# Nanobody variants against a bacterial addiction module antidote protein

The target is a bacterial addiction module antidote protein: MNIKKILKNTGDYKANLFRRIQNPCFSKIYLETAFEEYQKDGDTKPLLLAMRDVAEAQGGIGKLAKKTSINRQHLYDVLANKHNPKLDNWLNILSALGFKIKLERATN

Starting nanobody, numbered sequentially along the chain: EVQLVESGGGVVQPGGSLRLSCAASGSSIDIYIMYWYRQAAGIERELIATIYTEGKIKYVDSVKGRFTISRDNSENTMYLQMNSLRAEDTGLYYCAATAFLGGVASEYWGQGTLVTVSS

Here is the predicted structure of the unmutated complex.
Amino acid sequence: MNIKKILKNTGDYKANLFRRIQNPCFSKIYLETAFEEYQKDGDTKPLLLAMRDVAEAQGGIGKLAKKTSINRQHLYDVLANKHNPKLDNWLNILSALGFKIKLERATN
Amino acid sequence: EVQLVESGGGVVQPGGSLRLSCAASGSSIDIYIMYWYRQAAGIERELIATIYTEGKIKYVDSVKGRFTISRDNSENTMYLQMNSLRAEDTGLYYCAATAFLGGVASEYWGQGTLVTVSS
Repeated sequence: MNIKKILKNTGDYKANLFRRIQNPCFSKIYLETAFEEYQKDGDTKPLLLAMRDVAEAQGGIGKLAKKTSINRQHLYDVLANKHNPKLDNWLNILSALGFKIKLERATN
Repeated sequence: EVQLVESGGGVVQPGGSLRLSCAASGSSIDIYIMYWYRQAAGIERELIATIYTEGKIKYVDSVKGRFTISRDNSENTMYLQMNSLRAEDTGLYYCAATAFLGGVASEYWGQGTLVTVSS
């Protein structure tokens, strides 16, 4: 599959994604899918970058830094996958993005 | 876990029509770029149609005007309407999906459904 060619043909993929993430229902699906992929492969990078996309759609990393009382540069570095955040930071960021965490039992 | 299951394949005479379905489970198709691929015996798998998240559609030249890709997010299903079928359309048809989460691609495939165009 030629990902580079596929994205080039959309032209506006990022702009369209950003607009759709501003919808609360879509942003929930977006982050839930990122967590599901994390549960399969253990890779935090796409999850943290997906959280960055949601933060940017809600007014930017600066606004999120104020809500969380996390240093702006540190928050930027975390959401760019330059640091692995502690659990407290994960929970604080999700709460500031407007999400509650609920556990769901695995279905069989 | 995201699963894609194709259906609707079968045997049809030249000039006939078939409609393929790709049912998705475990995740909403709303976030995916979705594709139809086909593979004839002894040939590499070929991309034939793409539907992007914003609704833009692209086809390869060999199917333009004969095939129509669509999606129904409420049914979580993608479709391929195949009209004016030809012998060279015979093959195994796969649906595929990619999600871009933070700019990182994840790729999913169905197991395929067989289409045979034969007189």

All structures and outcomes here are computed predictions, and none has been checked by experiment.

## CDR1 and CDR3 against the target's helices

The first variant puts arginine in place of both Ile31 and Leu101 of the binder. Ile31, in CDR1, rests on target Phe26, Ile29 and Thr33, while Leu101, in CDR3, lies against target Tyr30, Thr33 and Glu37. Predicted binding is far weaker, so the start remains the working design. No reliable pose emerges, probably because this largely nonpolar surface accommodates long, charged side chains poorly.

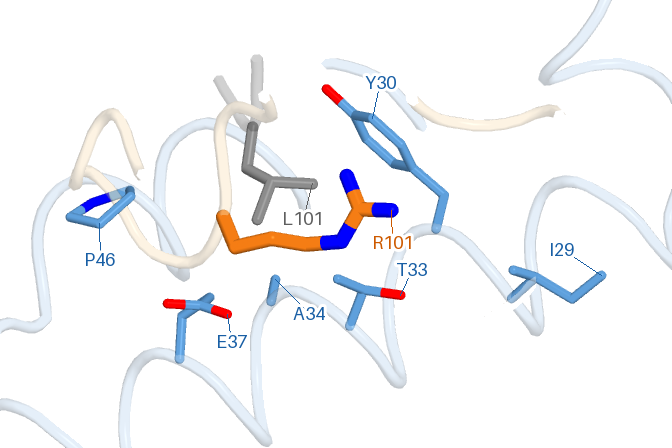
Arginine (orange) in place of binder Leu101 (gray), overlaid on the earlier pose, with target residues including Tyr30, Thr33 and Glu37 in blue. These views use one predicted model apiece and draw its polar contacts as dashes; the text counts only contacts that most of the models share.

Next come aspartate in place of Ser28, which grazes target Ile29, and threonine in place of Phe100, which sits against target Ile3, Leu7 and Tyr13. The variant comes out far behind in the prediction and cannot be placed with confidence. Losing an aromatic ring from a hydrophobic patch could be costly, but this pair cannot show which replacement is responsible.

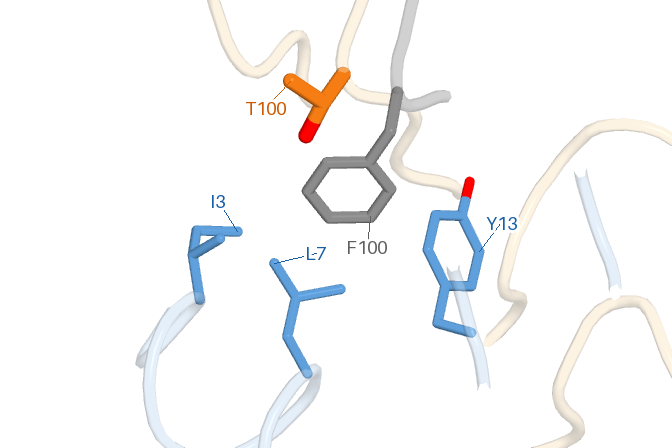
Threonine in place of binder Phe100, overlaid on the earlier pose beside target Ile3, Leu7 and Tyr13.

Serine in place of Asp30 changes a CDR1 residue that contacts target Phe26 and makes a salt bridge and a backbone hydrogen bond with target Arg20. Predicted binding is essentially unchanged, and Asp30 stays. The serine only brushes target Arg20, Phe26 and Ile29, and binder Leu101 loses touch with target Glu37. The salt bridge apparently adds little, as is common when water competes for the charges.

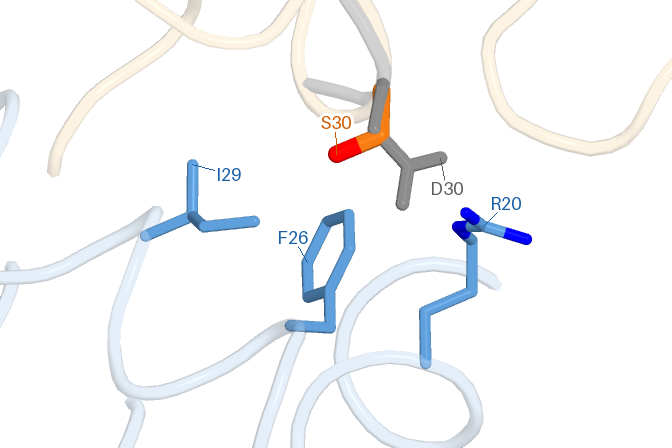
Serine in place of binder Asp30, near target Arg20, Phe26 and Ile29.

Tryptophan in place of Ile31 alters only the side chain facing target Phe26, Ile29 and Thr33. This variant is predicted to bind much more weakly, with no dependable pose. Tryptophan is hydrophobic too, so the likely problem is the bulk and shape of its rigid rings.

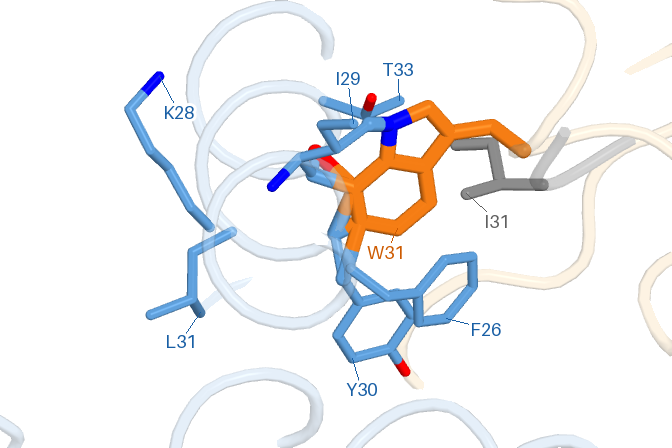
Tryptophan in place of binder Ile31, among target Phe26, Ile29, Tyr30 and Thr33.

Arginine in place of Ala99 changes a CDR3 position that has no consistent target contact. Predicted binding is improved, and this becomes the working design. Arg99 lies against target Glu37 and forms a salt bridge that alanine cannot offer, which plausibly explains the gain. The pose also shifts: binder Ile31 reaches target Tyr30 and binder Thr98 meets target Ile6. Meanwhile binder Tyr35 and Thr98 leave target Met1, and binder Phe100 leaves target Ile3.

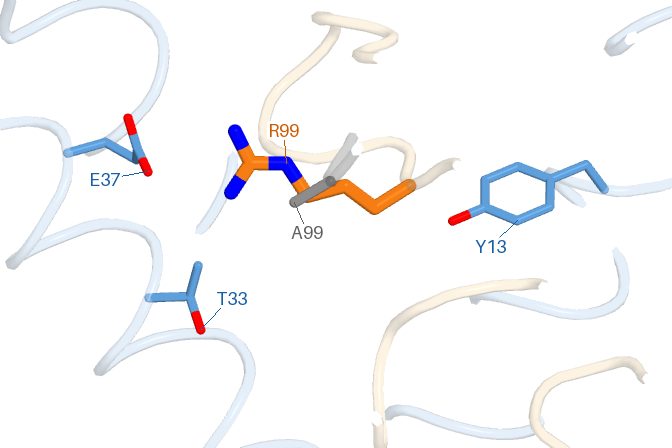
Arginine in place of binder Ala99, with target Tyr13, Thr33 and Glu37.

## The flanks of CDR1 and the target's N-terminal helix

Histidine in place of Gly26 is paired with leucine in place of Tyr35. The glycine skims target Glu36, and the tyrosine leans on target Ile6 and Thr10. The pair is predicted to bind worse and is dropped. His26 still only skims Glu36, Leu35 contacts target Ile3, and binder Thr98 trades target Ile6 for Ile3 and Leu7. Leucine may cover this helix less well than tyrosine, though neither replacement is tested alone.

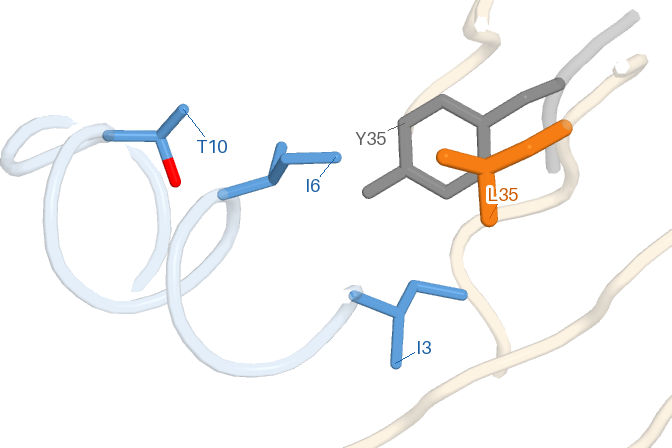
Leucine in place of binder Tyr35, beside target Ile3, Ile6 and Thr10.

Aspartate in place of Ser28 now appears by itself, at the position that lightly touches target Ile29. Predicted binding is sharply reduced, and no trustworthy pose results. So slight a contact does not explain so large an effect. It does suggest that the aspartate could account for the earlier paired loss, leaving the effect of threonine at binder position 100 unknown.

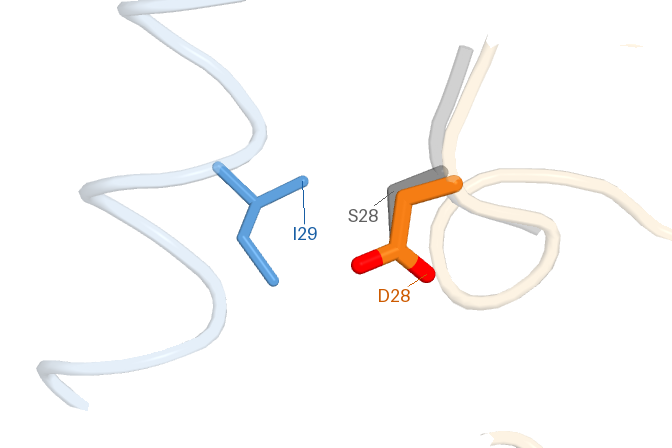
Aspartate in place of binder Ser28, next to target Ile29.

Another variant puts phenylalanine in place of both Tyr32, which has no lasting target contact, and Glu107, which lies on target Met1 and Ile6. It comes out ahead in the prediction, and both replacements are carried forward. Phe32 remains uninvolved, while Phe107 settles on target Ile3 and Ile6, nonpolar partners that probably suit a ring better than a carboxylate.

Elsewhere, binder Tyr35 gains a hydrogen bond to target Thr10, binder Tyr52 gains one to that residue's backbone, and binder Glu44 forms a salt bridge with target Lys5. Binder Glu1 loses a backbone hydrogen bond to target Glu37, and binder Thr98 eases off target Ile6.

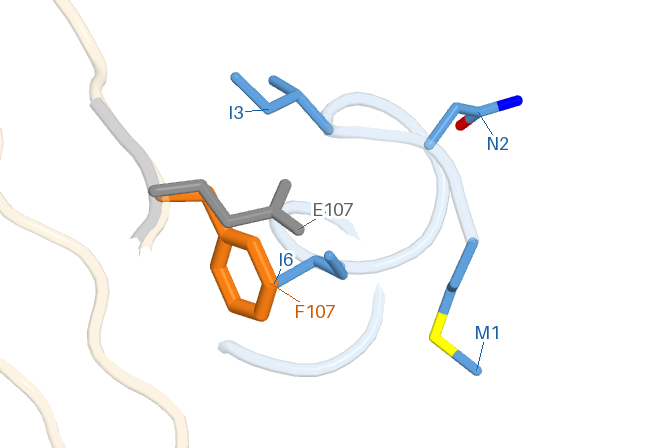
Phenylalanine in place of binder Glu107, with target Met1, Asn2, Ile3 and Ile6.

## Around the helix from target Phe26 to Glu37

Threonine in place of Ile31 comes with serine in place of Thr98. Ile31 contacts target Phe26, Ile29 and Thr33, whereas Thr98 only grazes target Ile6, Leu7 and Thr10. The variant is predicted to bind far worse than the working design, and its placement is uncertain. A smaller, more polar residue at position 31 is the likelier cause, although the serine may contribute.

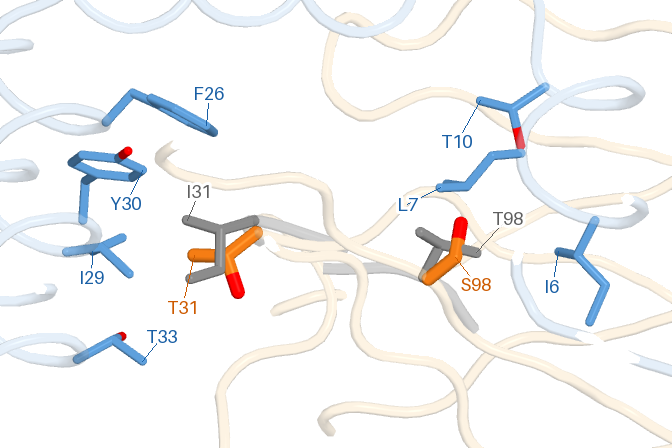
Threonine in place of binder Ile31 and serine in place of Thr98, overlaid on the earlier pose near target Ile6, Leu7, Thr10, Phe26, Ile29 and Thr33.

Leucine in place of Ile31 presents an isomer to the same target residues, Phe26, Ile29 and Thr33. Predicted binding is stronger, and Leu31 joins the working design. It keeps those contacts and adds target Tyr30. Branching farther from the backbone seems to fit this surface better, without tryptophan's bulk.

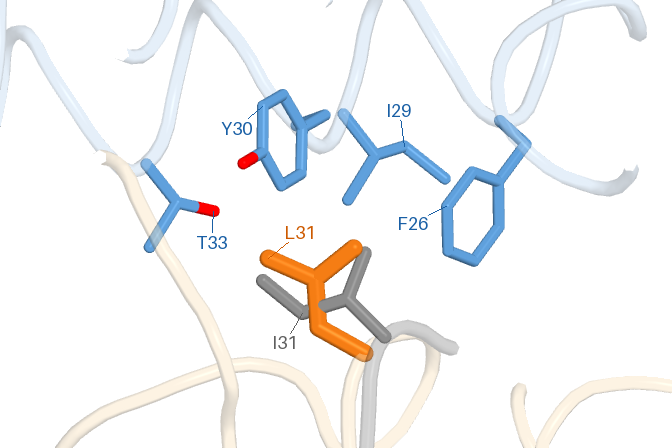
Leucine in place of binder Ile31, against target Phe26, Ile29, Tyr30 and Thr33.

Histidine in place of Arg99 replaces the residue that lies along target Glu37 and pairs with its charge. This variant falls far behind in the prediction. His99 contacts target Thr33 instead. Binder Leu101 and Tyr108 pick up Glu37, while binder Thr53 and Glu54 lose their packing against target Phe26 and Arg20, respectively. Histidine is shorter and mostly neutral, so the missing salt bridge is the probable cause.

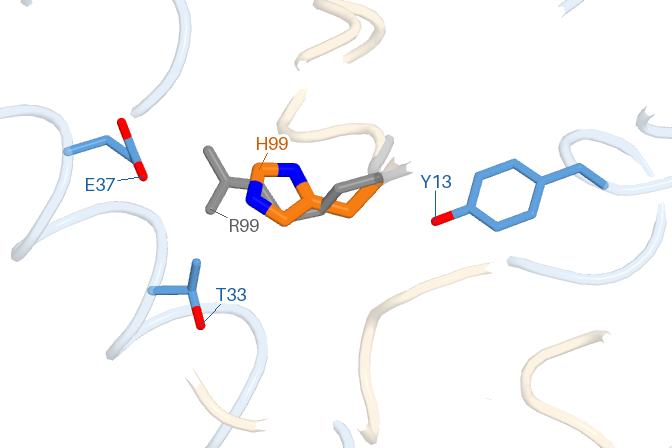
Histidine in place of binder Arg99, near target Tyr13, Thr33 and Glu37.

Tyrosine in place of Phe32 restores the starting residue at a position with no stable target contact. Predicted binding is about the same, so Phe32 is retained. The tyrosine also stays clear of the target, though binder Ile33 meets target Thr10 and binder Arg99 packs less against target Glu37. This indifference suggests that Phe107 supplies most of the gain from the two phenylalanines.

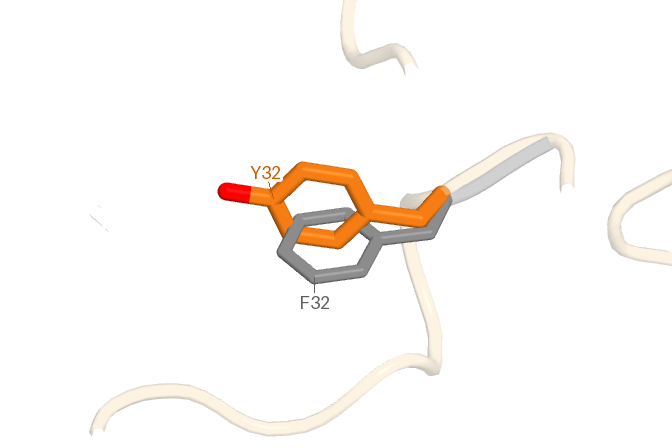
Tyrosine in place of binder Phe32, with no target residue close enough to draw.

## CDR3 and the target's N-terminal region

Isoleucine in place of Thr98 is combined with valine in place of Ala105. Thr98 brushes target Ile6 and Thr10, and Ala105 has no regular partner. The variant is predicted to bind more tightly and becomes the working design. Ile98 lightly touches target Ile3 and Leu7, and Val105 just reaches Ile3. In the binder's framework, Tyr37 gains a hydrogen bond to target Asn9 and Trp109 meets target Ile6, while binder Arg99 packs less against target Glu37. Extra nonpolar surface may seat the N-terminal helix better, but the credit belongs to the pair.

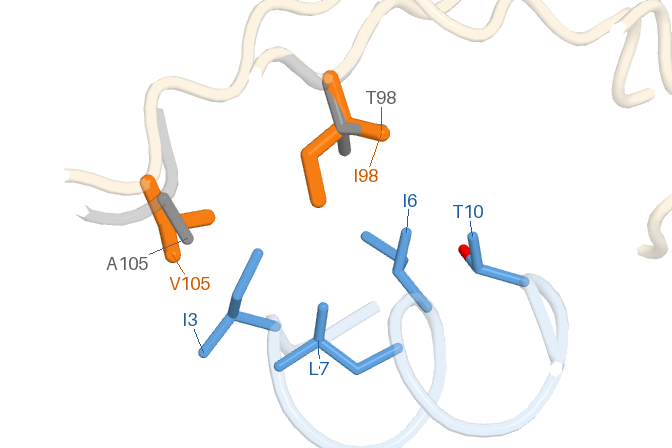
Isoleucine in place of binder Thr98 and valine in place of Ala105, with target Ile3, Ile6, Leu7 and Thr10.

Glutamine in place of Phe100 changes the side chain resting on target Leu7 and Tyr13. Predicted binding is reduced, and Phe100 stays. Gln100 keeps target Tyr13 but exchanges Leu7 for Leu17, and binder Thr53 gains a hydrogen bond to target Asn16 and contact with Arg20. These additions apparently fail to make up for the ring's hydrophobic packing.

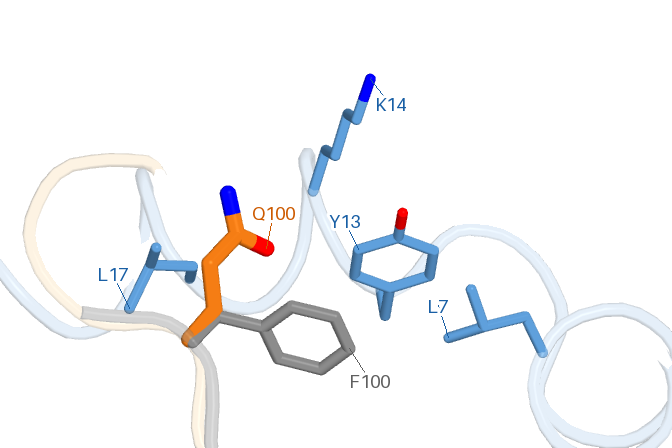
Glutamine in place of binder Phe100, among target Leu7, Tyr13, Lys14 and Leu17.

Lysine in place of Arg99, the salt-bridge partner of target Glu37, accompanies tryptophan in place of Phe107, which covers target Ile3 and Ile6. The pair comes out behind in the prediction and is not kept. Both new residues preserve those interactions, and binder Ile98 even gains packing with target Ile6, so the contacts do not explain the loss.

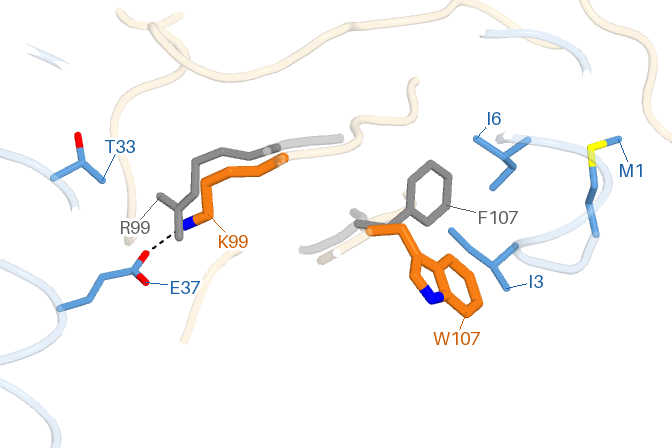
Lysine in place of binder Arg99 and tryptophan in place of Phe107, with target Ile3, Ile6, Thr33 and Glu37.

Glutamate in place of both Leu31 and Leu101 alters two side chains that share target Tyr30 and Thr33. Binder Leu31 also touches target Phe26 and Ile29, and binder Leu101 touches target Ala34. Predicted binding is much weaker, with no convincing pose. As with the arginine pair, the likely cost is burying charge against a nonpolar face.

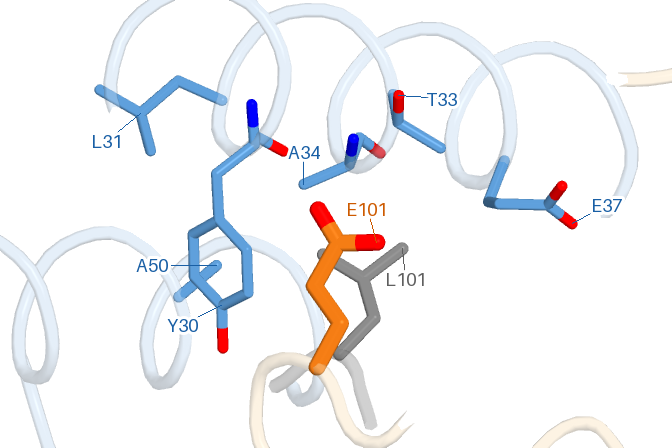
Glutamate in place of binder Leu101, overlaid on the earlier pose near target Tyr30, Thr33, Ala34 and Glu37.

## The whole interface

The best design in the series carries Leu31, Phe32, Ile98, Arg99, Val105 and Phe107, and is predicted to bind far better than the start.

Its sequence is: EVQLVESGGGVVQPGGSLRLSCAASGSSIDLFIMYWYRQAAGIERELIATIYTEGKIKYVDSVKGRFTISRDNSENTMYLQMNSLRAEDTGLYYCAAIRFLGGVVSFYWGQGTLVTVSS

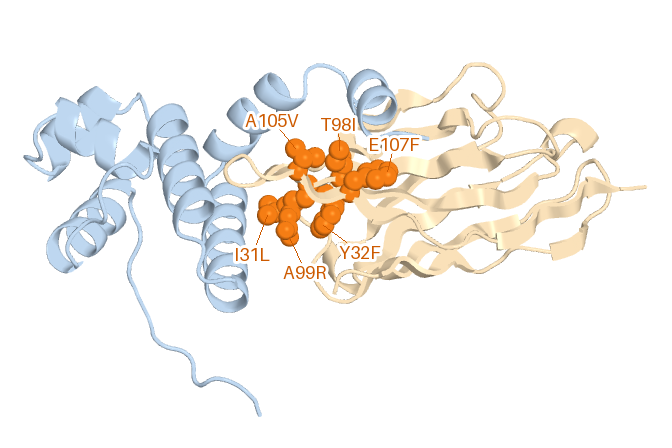
The final complex, with the target pale blue, the binder pale orange and side chains that differ from the start as orange spheres.

The predictions favor a binder that covers two largely nonpolar surfaces. On the helix bearing target Phe26, Ile29, Tyr30 and Thr33, they favor medium-sized aliphatic residues at binder positions 31 and 101, with leucine ahead of isoleucine at 31, plus arginine at 99 to pair with target Glu37. In the N-terminal region, they favor binder Phe100 against target Leu7 and Tyr13, binder Phe107 against target Ile3 and Ile6, and the binder's Ile98 and Val105 together nearby. Binder Tyr35, Tyr37 and Tyr52 add hydrogen bonds around target Asn9 and Thr10.

Binder position 30 tolerates serine, and position 32 takes phenylalanine or tyrosine. The predictions disfavor aspartate at 28, tryptophan at 31, histidine at 99, glutamine at 100, and paired charges of either sign at 31 and 101.